The nanobody in this design run covered a surface where a helix runs alongside a strand and the loop that follows it. The surface mixes exposed hydrophobic side chains with charged and polar ones, and belongs to a DUF2188 domain-containing protein from Cupriavidus.

Target sequence: MPNVHVVPSGGKWKVEVERGTQDTPTYDSEDAAIVAATALARKLQGELLVHGADGAIRIRNSFGNDARDVRR

Starting nanobody: QVQLVESGGGLVQTGDSLRLSCAASGRTSSIKIMGWFRQAPGKERELVAAILRIVDLTYYADFAKGRFTISRDNAKNMLYLRMSSLKPEDTAVYYCAADTEYAGWTDAEDYDYWGQGTQVTVSS

Modelled complex:
């Protein structure tokens, strides 16, 4: 399940994909980062994780819910 | 700087539905997350559901899943909670809350602004 992280970084926000590319975009607002990260997590059917300055996860949302898994 | 006013509480019977509303006023553009909490007598305030302002993401407590629906209308600065299949265990004061800093969405401590609460009583 690919995880998409919103991470504060020096007064800006980065959007990082686990096991993805190392070139991550930065955003001047947390709202913009969350909009971008949400769209990406939805496309990848992964999880959105929004981090606080202390590293703790503040918001977590899964788009790949077990309730929609019809395979065995 | 944000004011929240709940409405829609009342006395209902087991199995009934009820829709709660919360009107936000003041600096509503600063709101990042809104949520519904409830507090039963002798218990701590607990999350019912939360929703982000900027994207359509929701979180539900386990007891609310399948029975309650949070929604919002950003143009009207309204938050809603539609509750169905109500049980006596749902009896509580229901609070509207707003977070302005993306501090989190499950813990009451992370919310900056609170309404006065609206009583919901579900009789057996």
């Amino acid at each position: 399940m690919p995880n998409v992280h919103v991470v504060p970084s020096g007064g800006k926000w980065k959007v990082e994909v686990e096991r993805g590319t190392q070139d991550t975009p930065t955003y001047d607002s947390e709202d913009a980062a969350i909009v971008a990260a949400t769209a990406l997590a939805r496309k990848l059917q992964g999880e959105l994780l929004v981090h606080g300055a202390d590293g703790a996860i503040r918001i977590r949302n899964s788009f790949g819910n077990d309730a929609r898994d019809v395979r065995r | 700087q944000v004011q929240l006013v709940e409405s829609g509480g009342g006395l209902v019977q087991t199995g009934d539905s009820l829709r709660l509303s919360c009107a936000a006023s003041g600096r509503t553009s600063s709101i990042k997350i809104m949520g519904w909490f409830r507090q039963a007598p002798g218990k701590e305030r607990e999350l019912v559901a939360a929703i982000l302002r900027i994207v359509d993401l929701t979180y539900y407590a386990d007891f609310a899943k399948g029975r309650f629906t949070i929604s919002r209308d950003n143009a009207k600065n309204m938050l809603y909670l539609r509750m169905s299949s109500l049980k006596p265990e749902d009896t509580a004061v229901y609070y509207c809350a707003a977070d302005t800093e993306y501090a989190g969405w499950t813990d009451a401590e992370d919310y900056d602004y609170w309404g006065q609460g609206t009583q919901v009583t579900v009789s057996s």

Residues are numbered sequentially along each chain, not by an antibody scheme. Every structure was computed, and every binding outcome is a prediction from the modeled interface, not a measurement.

At the start, the nanobody's Lys32, in CDR1, formed a salt bridge with target Asp31. In CDR2, Ile54 and Val55 rested on the helix, while Leu57 reached toward the loop. The nanobody's Ile33, Leu52, Tyr102 and Trp105 gathered around Ile59 on the target strand. Each variant was compared with the working design, the best one so far.

## Variant 1

K32L/L57S/Y102N was predicted to weaken binding sharply, and the model could not place the nanobody reliably. The mutations removed Lys32's salt bridge to target Asp31, shortened Leu57 where it met target Thr38, Asn61 and Phe63, and took away the CDR3 tyrosine ring spanning helix and strand. Any of these losses could have mattered.

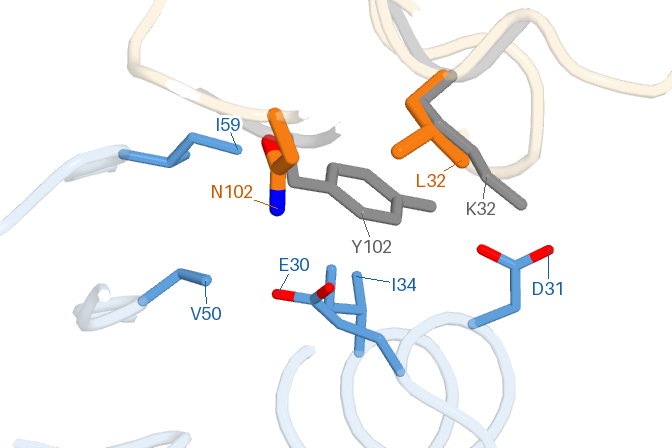
Y102N and K32L laid onto the earlier pose near target Glu30, Asp31, Ile34 and Ile59, with old side chains gray, new ones orange and target residues blue. The close-ups each come from a single predicted structure, whose polar contacts are dashed; only those that persist from model to model count as bonds in the text.

## Variant 2

L57I/A103S/W105R raised predicted affinity and became the working design. In CDR3, Arg105 traded tryptophan's contact with target Ile59 for a hydrogen bond to the backbone of Arg60, a plausible fit for a long donor beside a strand. Ile57 kept target Asn61 and Phe63 but lost Thr38, and Ser103 only grazed target Arg58, where alanine had made a backbone hydrogen bond. The nanobody's Ile54 also gained contact with target Asp31 and Ile34, so no single change can be credited.

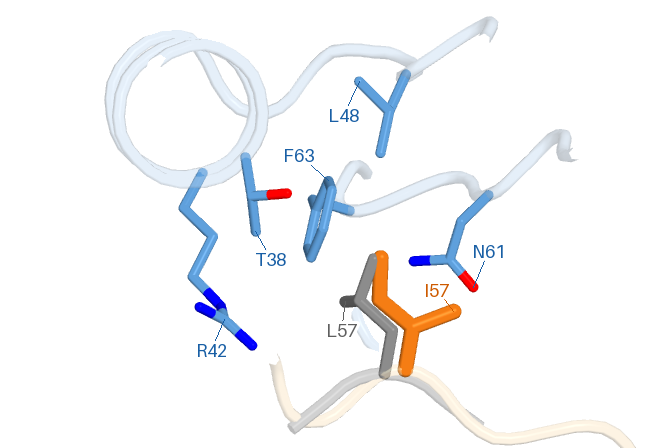
L57I beside target Thr38, Asn61 and Phe63.

## Variant 3

By the model, K32Y/S103K/R105K was far less likely to bind, and no dependable complex emerged. Tyr32 could not replace the salt bridge to target Asp31. Lys103 put a positive charge near target Arg58, and Lys105 lacked the guanidinium group of the arginine that had bonded to the strand.

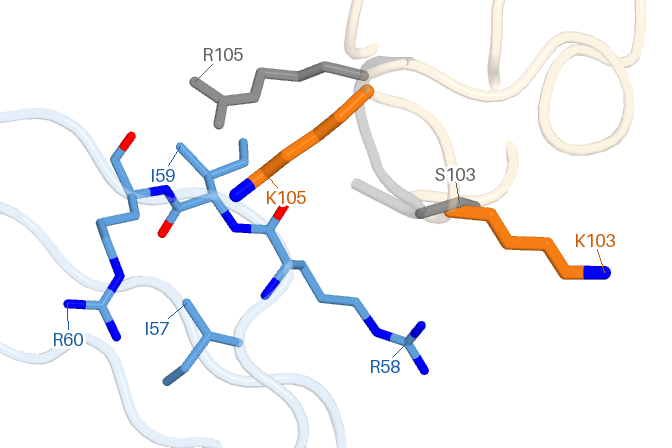
R105K and S103K laid onto the earlier pose near target Arg58, Ile59 and Arg60.

## Variant 4

Predicted affinity fell steeply with V55I/I57V. The larger Ile55 touched target Ile34 and Thr38, where valine had touched Val35 and Thr38. The smaller Val57 still met target Asn61 and Phe63. These modest shifts do not explain so large a drop, though CDR2 may be sensitive to side-chain shape.

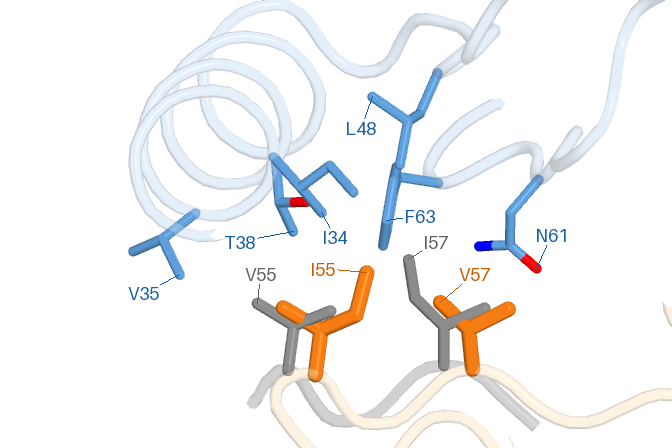
V55I and I57V among target Ile34, Val35, Thr38, Asn61 and Phe63.

## Variant 5

I57L/R105E was predicted to weaken binding. Leu57 kept the same partners as isoleucine, but Glu105 lay against target Ile59 without the hydrogen bond to Arg60's backbone. A carboxylate cannot donate that bond, which may explain the decline. Elsewhere, the nanobody's Ile33 replaced Leu52 against target Ile59, its Thr58 gained a backbone hydrogen bond with target Asn61, and Lys32 sat less snugly against target Asp31.

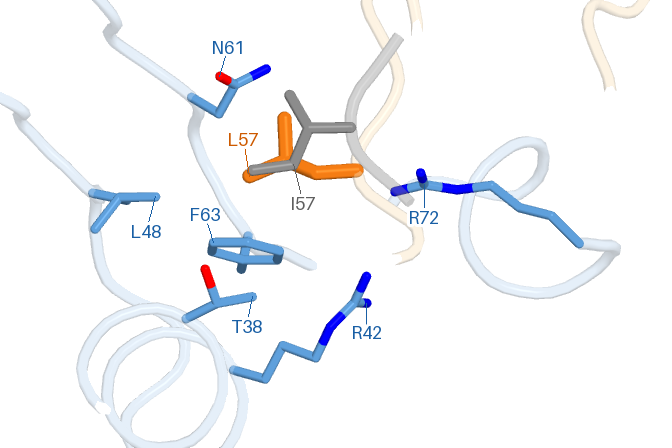
I57L near target Thr38, Leu48, Asn61 and Phe63.

## Variant 6

I54V/Y102I/R105L made binding much less likely in the model, which found no trustworthy arrangement. Val54 trimmed a side chain lying on the target helix. Isoleucine could not reproduce Tyr102's hydrogen bond to target Asp31, nor leucine Arg105's bond to the strand, so lost polar contacts are a plausible cause.

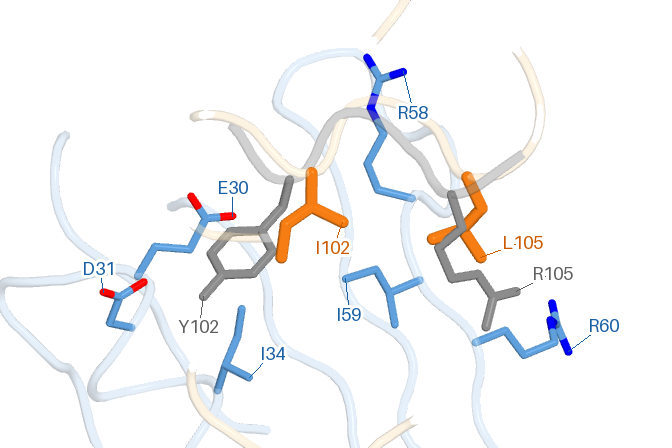
Y102I and R105L laid onto the earlier pose near target Asp31, Ile34, Ile59 and Arg60.

## Variant 7

For I57Y/Y102Q/R105W, predicted affinity was far lower and the binding mode uncertain. Tyr57 added bulk beside target Asn61 and Phe63, while Gln102 gave up the ring that had covered target Ile34 and Ile59. Trp105 had been accommodated in the starting design, so the other mutations seem likelier causes.

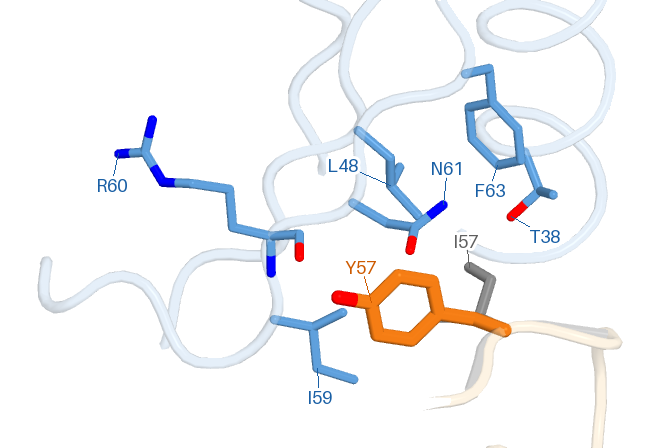
I57Y laid onto the earlier pose near target Thr38, Asn61 and Phe63.

## Variant 8

A large predicted loss of binding followed I33L/L52N, with no settled placement. Ile33 had only brushed target Ile59, whereas Leu52 had rested against it. Putting a polar amide beside that hydrophobic side chain was probably costly, though the two mutations were not separated.

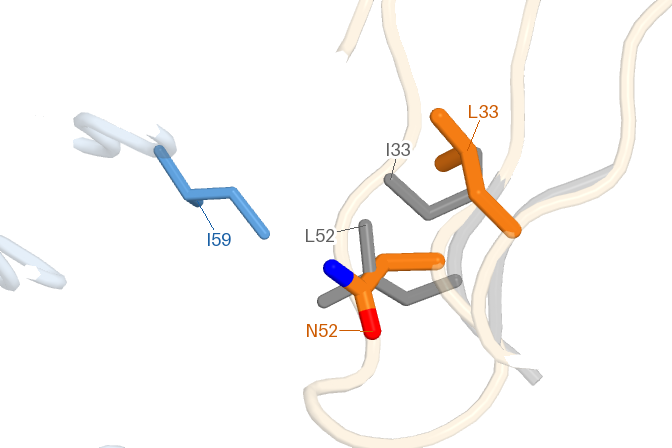
L52N and I33L laid onto the earlier pose around target Ile59.

## Variant 9

K32D/V55H/Y102W was much less likely to bind, according to the model, and could not be positioned with confidence. Asp32 set a negative charge where lysine had paired with target Asp31. His55 brought a polar ring to valine's spot on target Val35 and Thr38, and Trp102 was bulkier than tyrosine and lacked its hydroxyl.

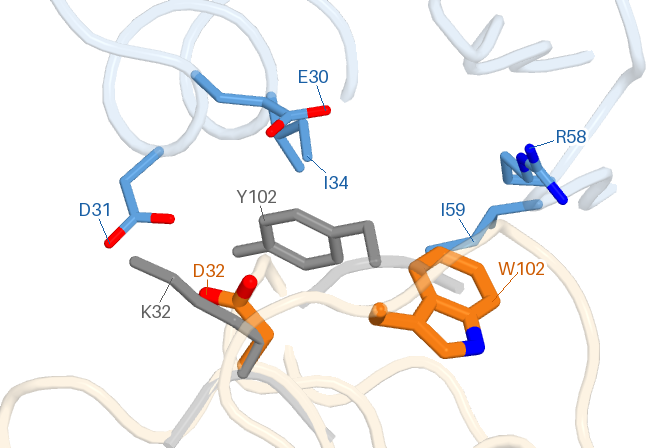
Y102W and K32D laid onto the earlier pose near target Glu30, Asp31, Ile34 and Ile59.

## Variant 10

V55K/D56N/S103F greatly lowered predicted affinity and left the complex unresolved. Lys55 replaced a compact hydrophobic contact on the helix with a long, charged chain. Asn56 removed a negative charge near target Arg42, and Phe103 added a large ring near target Arg58. Both of those positions had made only faint contact.

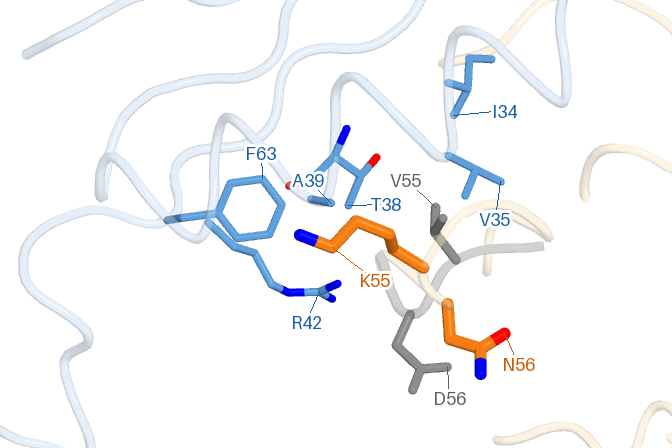
V55K and D56N laid onto the earlier pose near target Val35, Thr38 and Arg42.

## Variant 11

The model predicted far weaker binding for K32N/I54M/S103W and offered no reliable structure. Neutral Asn32 could not form the salt bridge to target Asp31. Met54 swapped a branched side chain on the helix for a flexible one, and Trp103 may have crowded the strand.

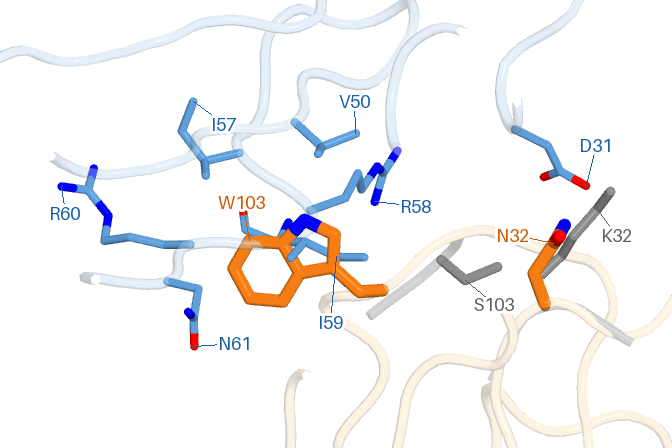
S103W and K32N laid onto the earlier pose near target Asp31, Arg58 and Ile59.

## Variant 12

I57L/D99E/T106I was predicted to strengthen binding and became the working design. Leu57 regained target Thr38 alongside Asn61 and Phe63, and the nanobody's Arg105 added a hydrogen bond to Asn61. Meanwhile, Lys32 and Ile54 lost some contact with the helix. Positions 99 and 106 had no persistent target contact before or after, so any effect they had may have come through CDR3's shape. Since I57L also appeared in variant 5, that earlier decline more likely came from Glu105.

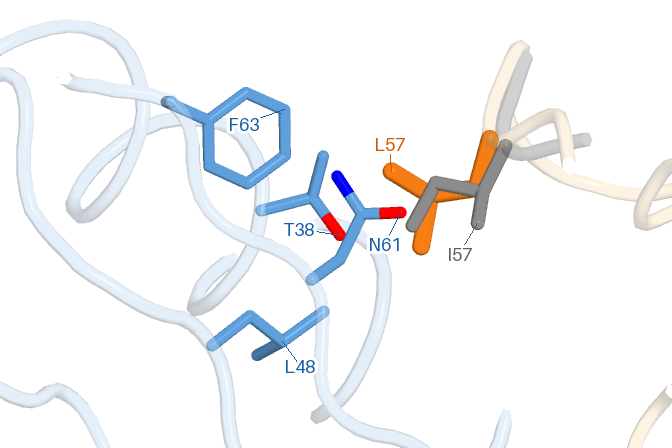
I57L against target Thr38, Asn61 and Phe63.

## Variant 13

With L52M/G104D, predicted affinity dropped far below the working design's. Met52 still touched target Ile59, and Asp104 made a backbone-to-backbone hydrogen bond with target Arg58, which glycine had only skimmed. However, the nanobody's Arg105 lost its bond to the backbone of target Arg60. Replacing a flexible glycine may have disturbed its neighbor.

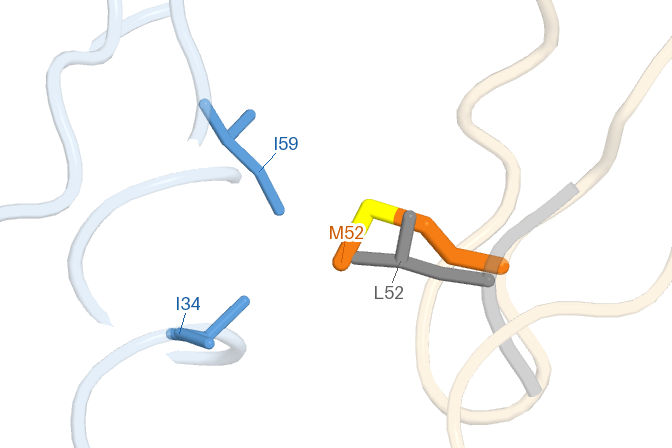
L52M beside target Ile34 and Ile59.

## Variant 14

I54V/S103Q was more likely to bind, by the model, and was carried forward as the working design. Val54 kept target Val35 and added contact with Asp31. Gln103 hydrogen-bonded to target Arg58, which serine had scarcely reached. Glutamine's length and uncharged amide plausibly suit an arginine partner, though either mutation could have contributed.

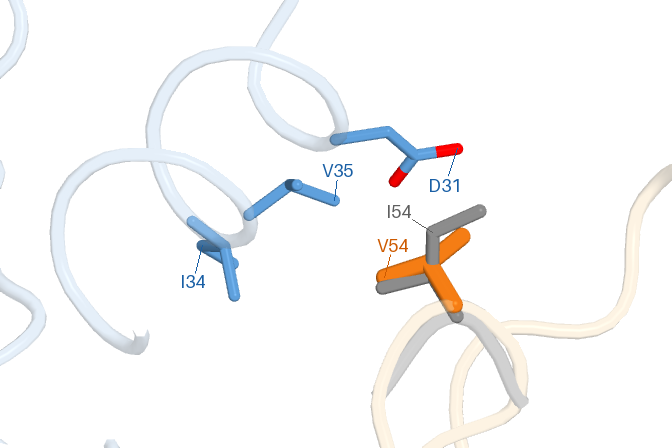
I54V near target Asp31, Ile34 and Val35.

## Variant 15

V54R/Y59D/R105K was predicted to weaken binding greatly. Arg54 gained a salt bridge to target Asp31 but left Val35, and Asp59 lost tyrosine's light touch on the target's tail, Val70 to Arg72. In the working design, Arg105 lay against target Ile59 and Arg72 and hydrogen-bonded to Asn61 and the backbones of Arg60 and Arg72. Lys105 kept only the Asn61 bond. The new salt bridge apparently could not offset these losses.

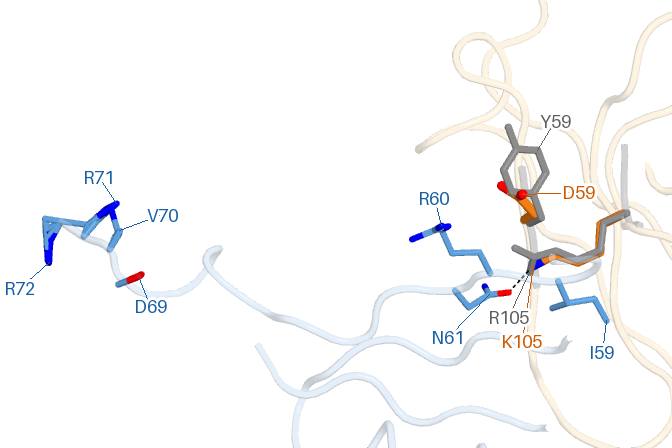
R105K and Y59D near target Ile59, Arg60, Asn61 and Val70 to Arg72.

## Variant 16

Predicted affinity was lower for Y102F/G104S. Phe102 stayed against target Glu30, Ile34 and Ile59 but lost Asp31, including the hydrogen bond. Ser104 made only slight contact with target Arg58 and Arg72, and the nanobody's Tyr59 picked up target Asp69. The missing hydroxyl is a likely cause, although the glycine changed too.

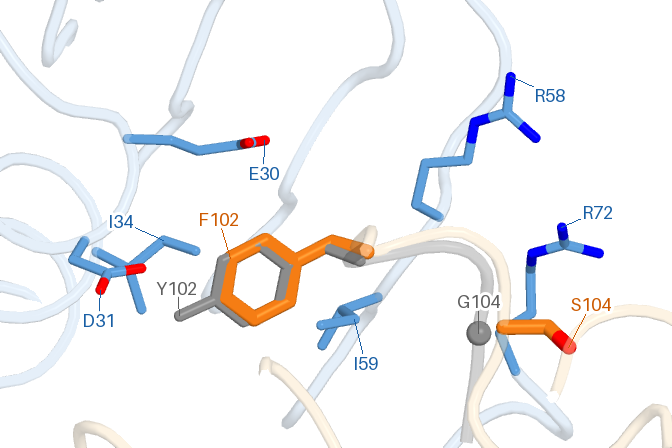
Y102F and G104S near target Glu30, Asp31, Ile34, Arg58 and Ile59.

## Variant 17

L52I/Q103S/I106Y left the nanobody less likely to bind in the model. Ile52 kept target Ile59, but Ser103 gave up the hydrogen bond to target Arg58. Ile106, which by then rested on target Arg71 and Arg72, became a tyrosine that bonded to Val70's backbone instead. The nanobody's Arg105 lost its hold on target Arg72, while Val55 gained target Ile34. The losses along the strand and tail seem to have outweighed the gains.

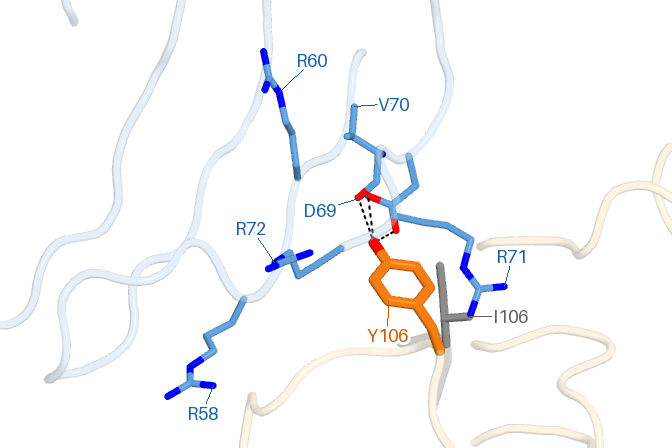
I106Y beside target Val70, Arg71 and Arg72.

## Variant 18

I33T/G104I/R105L caused a steep fall in predicted affinity, with no credible bound position. Thr33 altered a marginal contact with target Ile59, and Ile104 put a branched side chain in glycine's place near target Arg58. Leu105 could make none of arginine's side-chain hydrogen bonds.

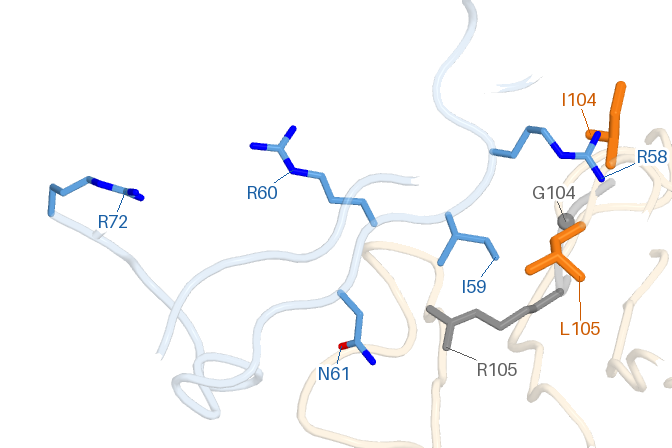
R105L and G104I laid onto the earlier pose near target Arg58, Arg60, Asn61 and Arg72.

## The resulting design

Variant 14 was the best overall, with a confidently modeled interface and much higher predicted affinity than the start. It carried I54V/D99E/A103Q/W105R/T106I, with position 57 back at leucine.

Final nanobody: QVQLVESGGGLVQTGDSLRLSCAASGRTSSIKIMGWFRQAPGKERELVAAILRVVDLTYYADFAKGRFTISRDNAKNMLYLRMSSLKPEDTAVYYCAAETEYQGRIDAEDYDYWGQGTQVTVSS

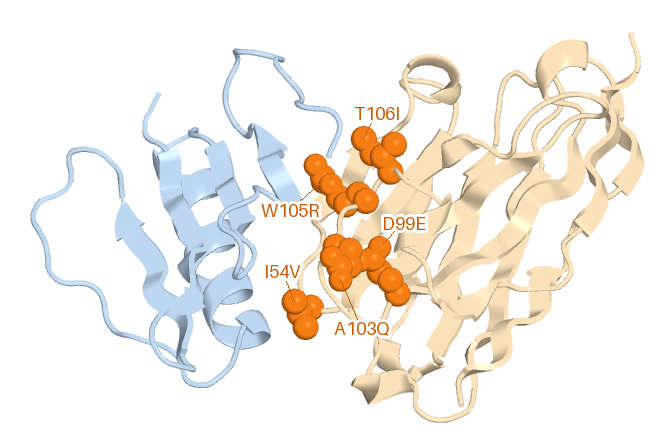
The whole final complex, with the target pale blue, the nanobody pale orange and side chains that differ from the start as orange spheres.

## What this target wants

Mutations always came in groups, so these preferences are inferences. On the helix, the predictions favor the nanobody's Lys32 paired with target Asp31, and Tyr102, whose hydroxyl can bond to Asp31 while its ring covers target Ile34 and Ile59. In CDR2 they favor aliphatic side chains: Leu52 on target Ile59, valines at 54 and 55 around target Val35 and Thr38, and leucine or isoleucine at 57 beside target Asn61.

Along the strand and tail, they favor hydrogen-bonding side chains with reach: Gln103 for target Arg58, and Arg105 for Asn61 and the backbones of Arg60 and Arg72. Gly104 sits between them, and Ile106 lies against target Arg71 and Arg72.

The predictions argue against replacing the nanobody's Lys32, Tyr102 or Gly104, putting charged or bulky residues at 54, 55 or 57, placing large aromatics at 103, and exchanging Arg105 for lysine, leucine or glutamate.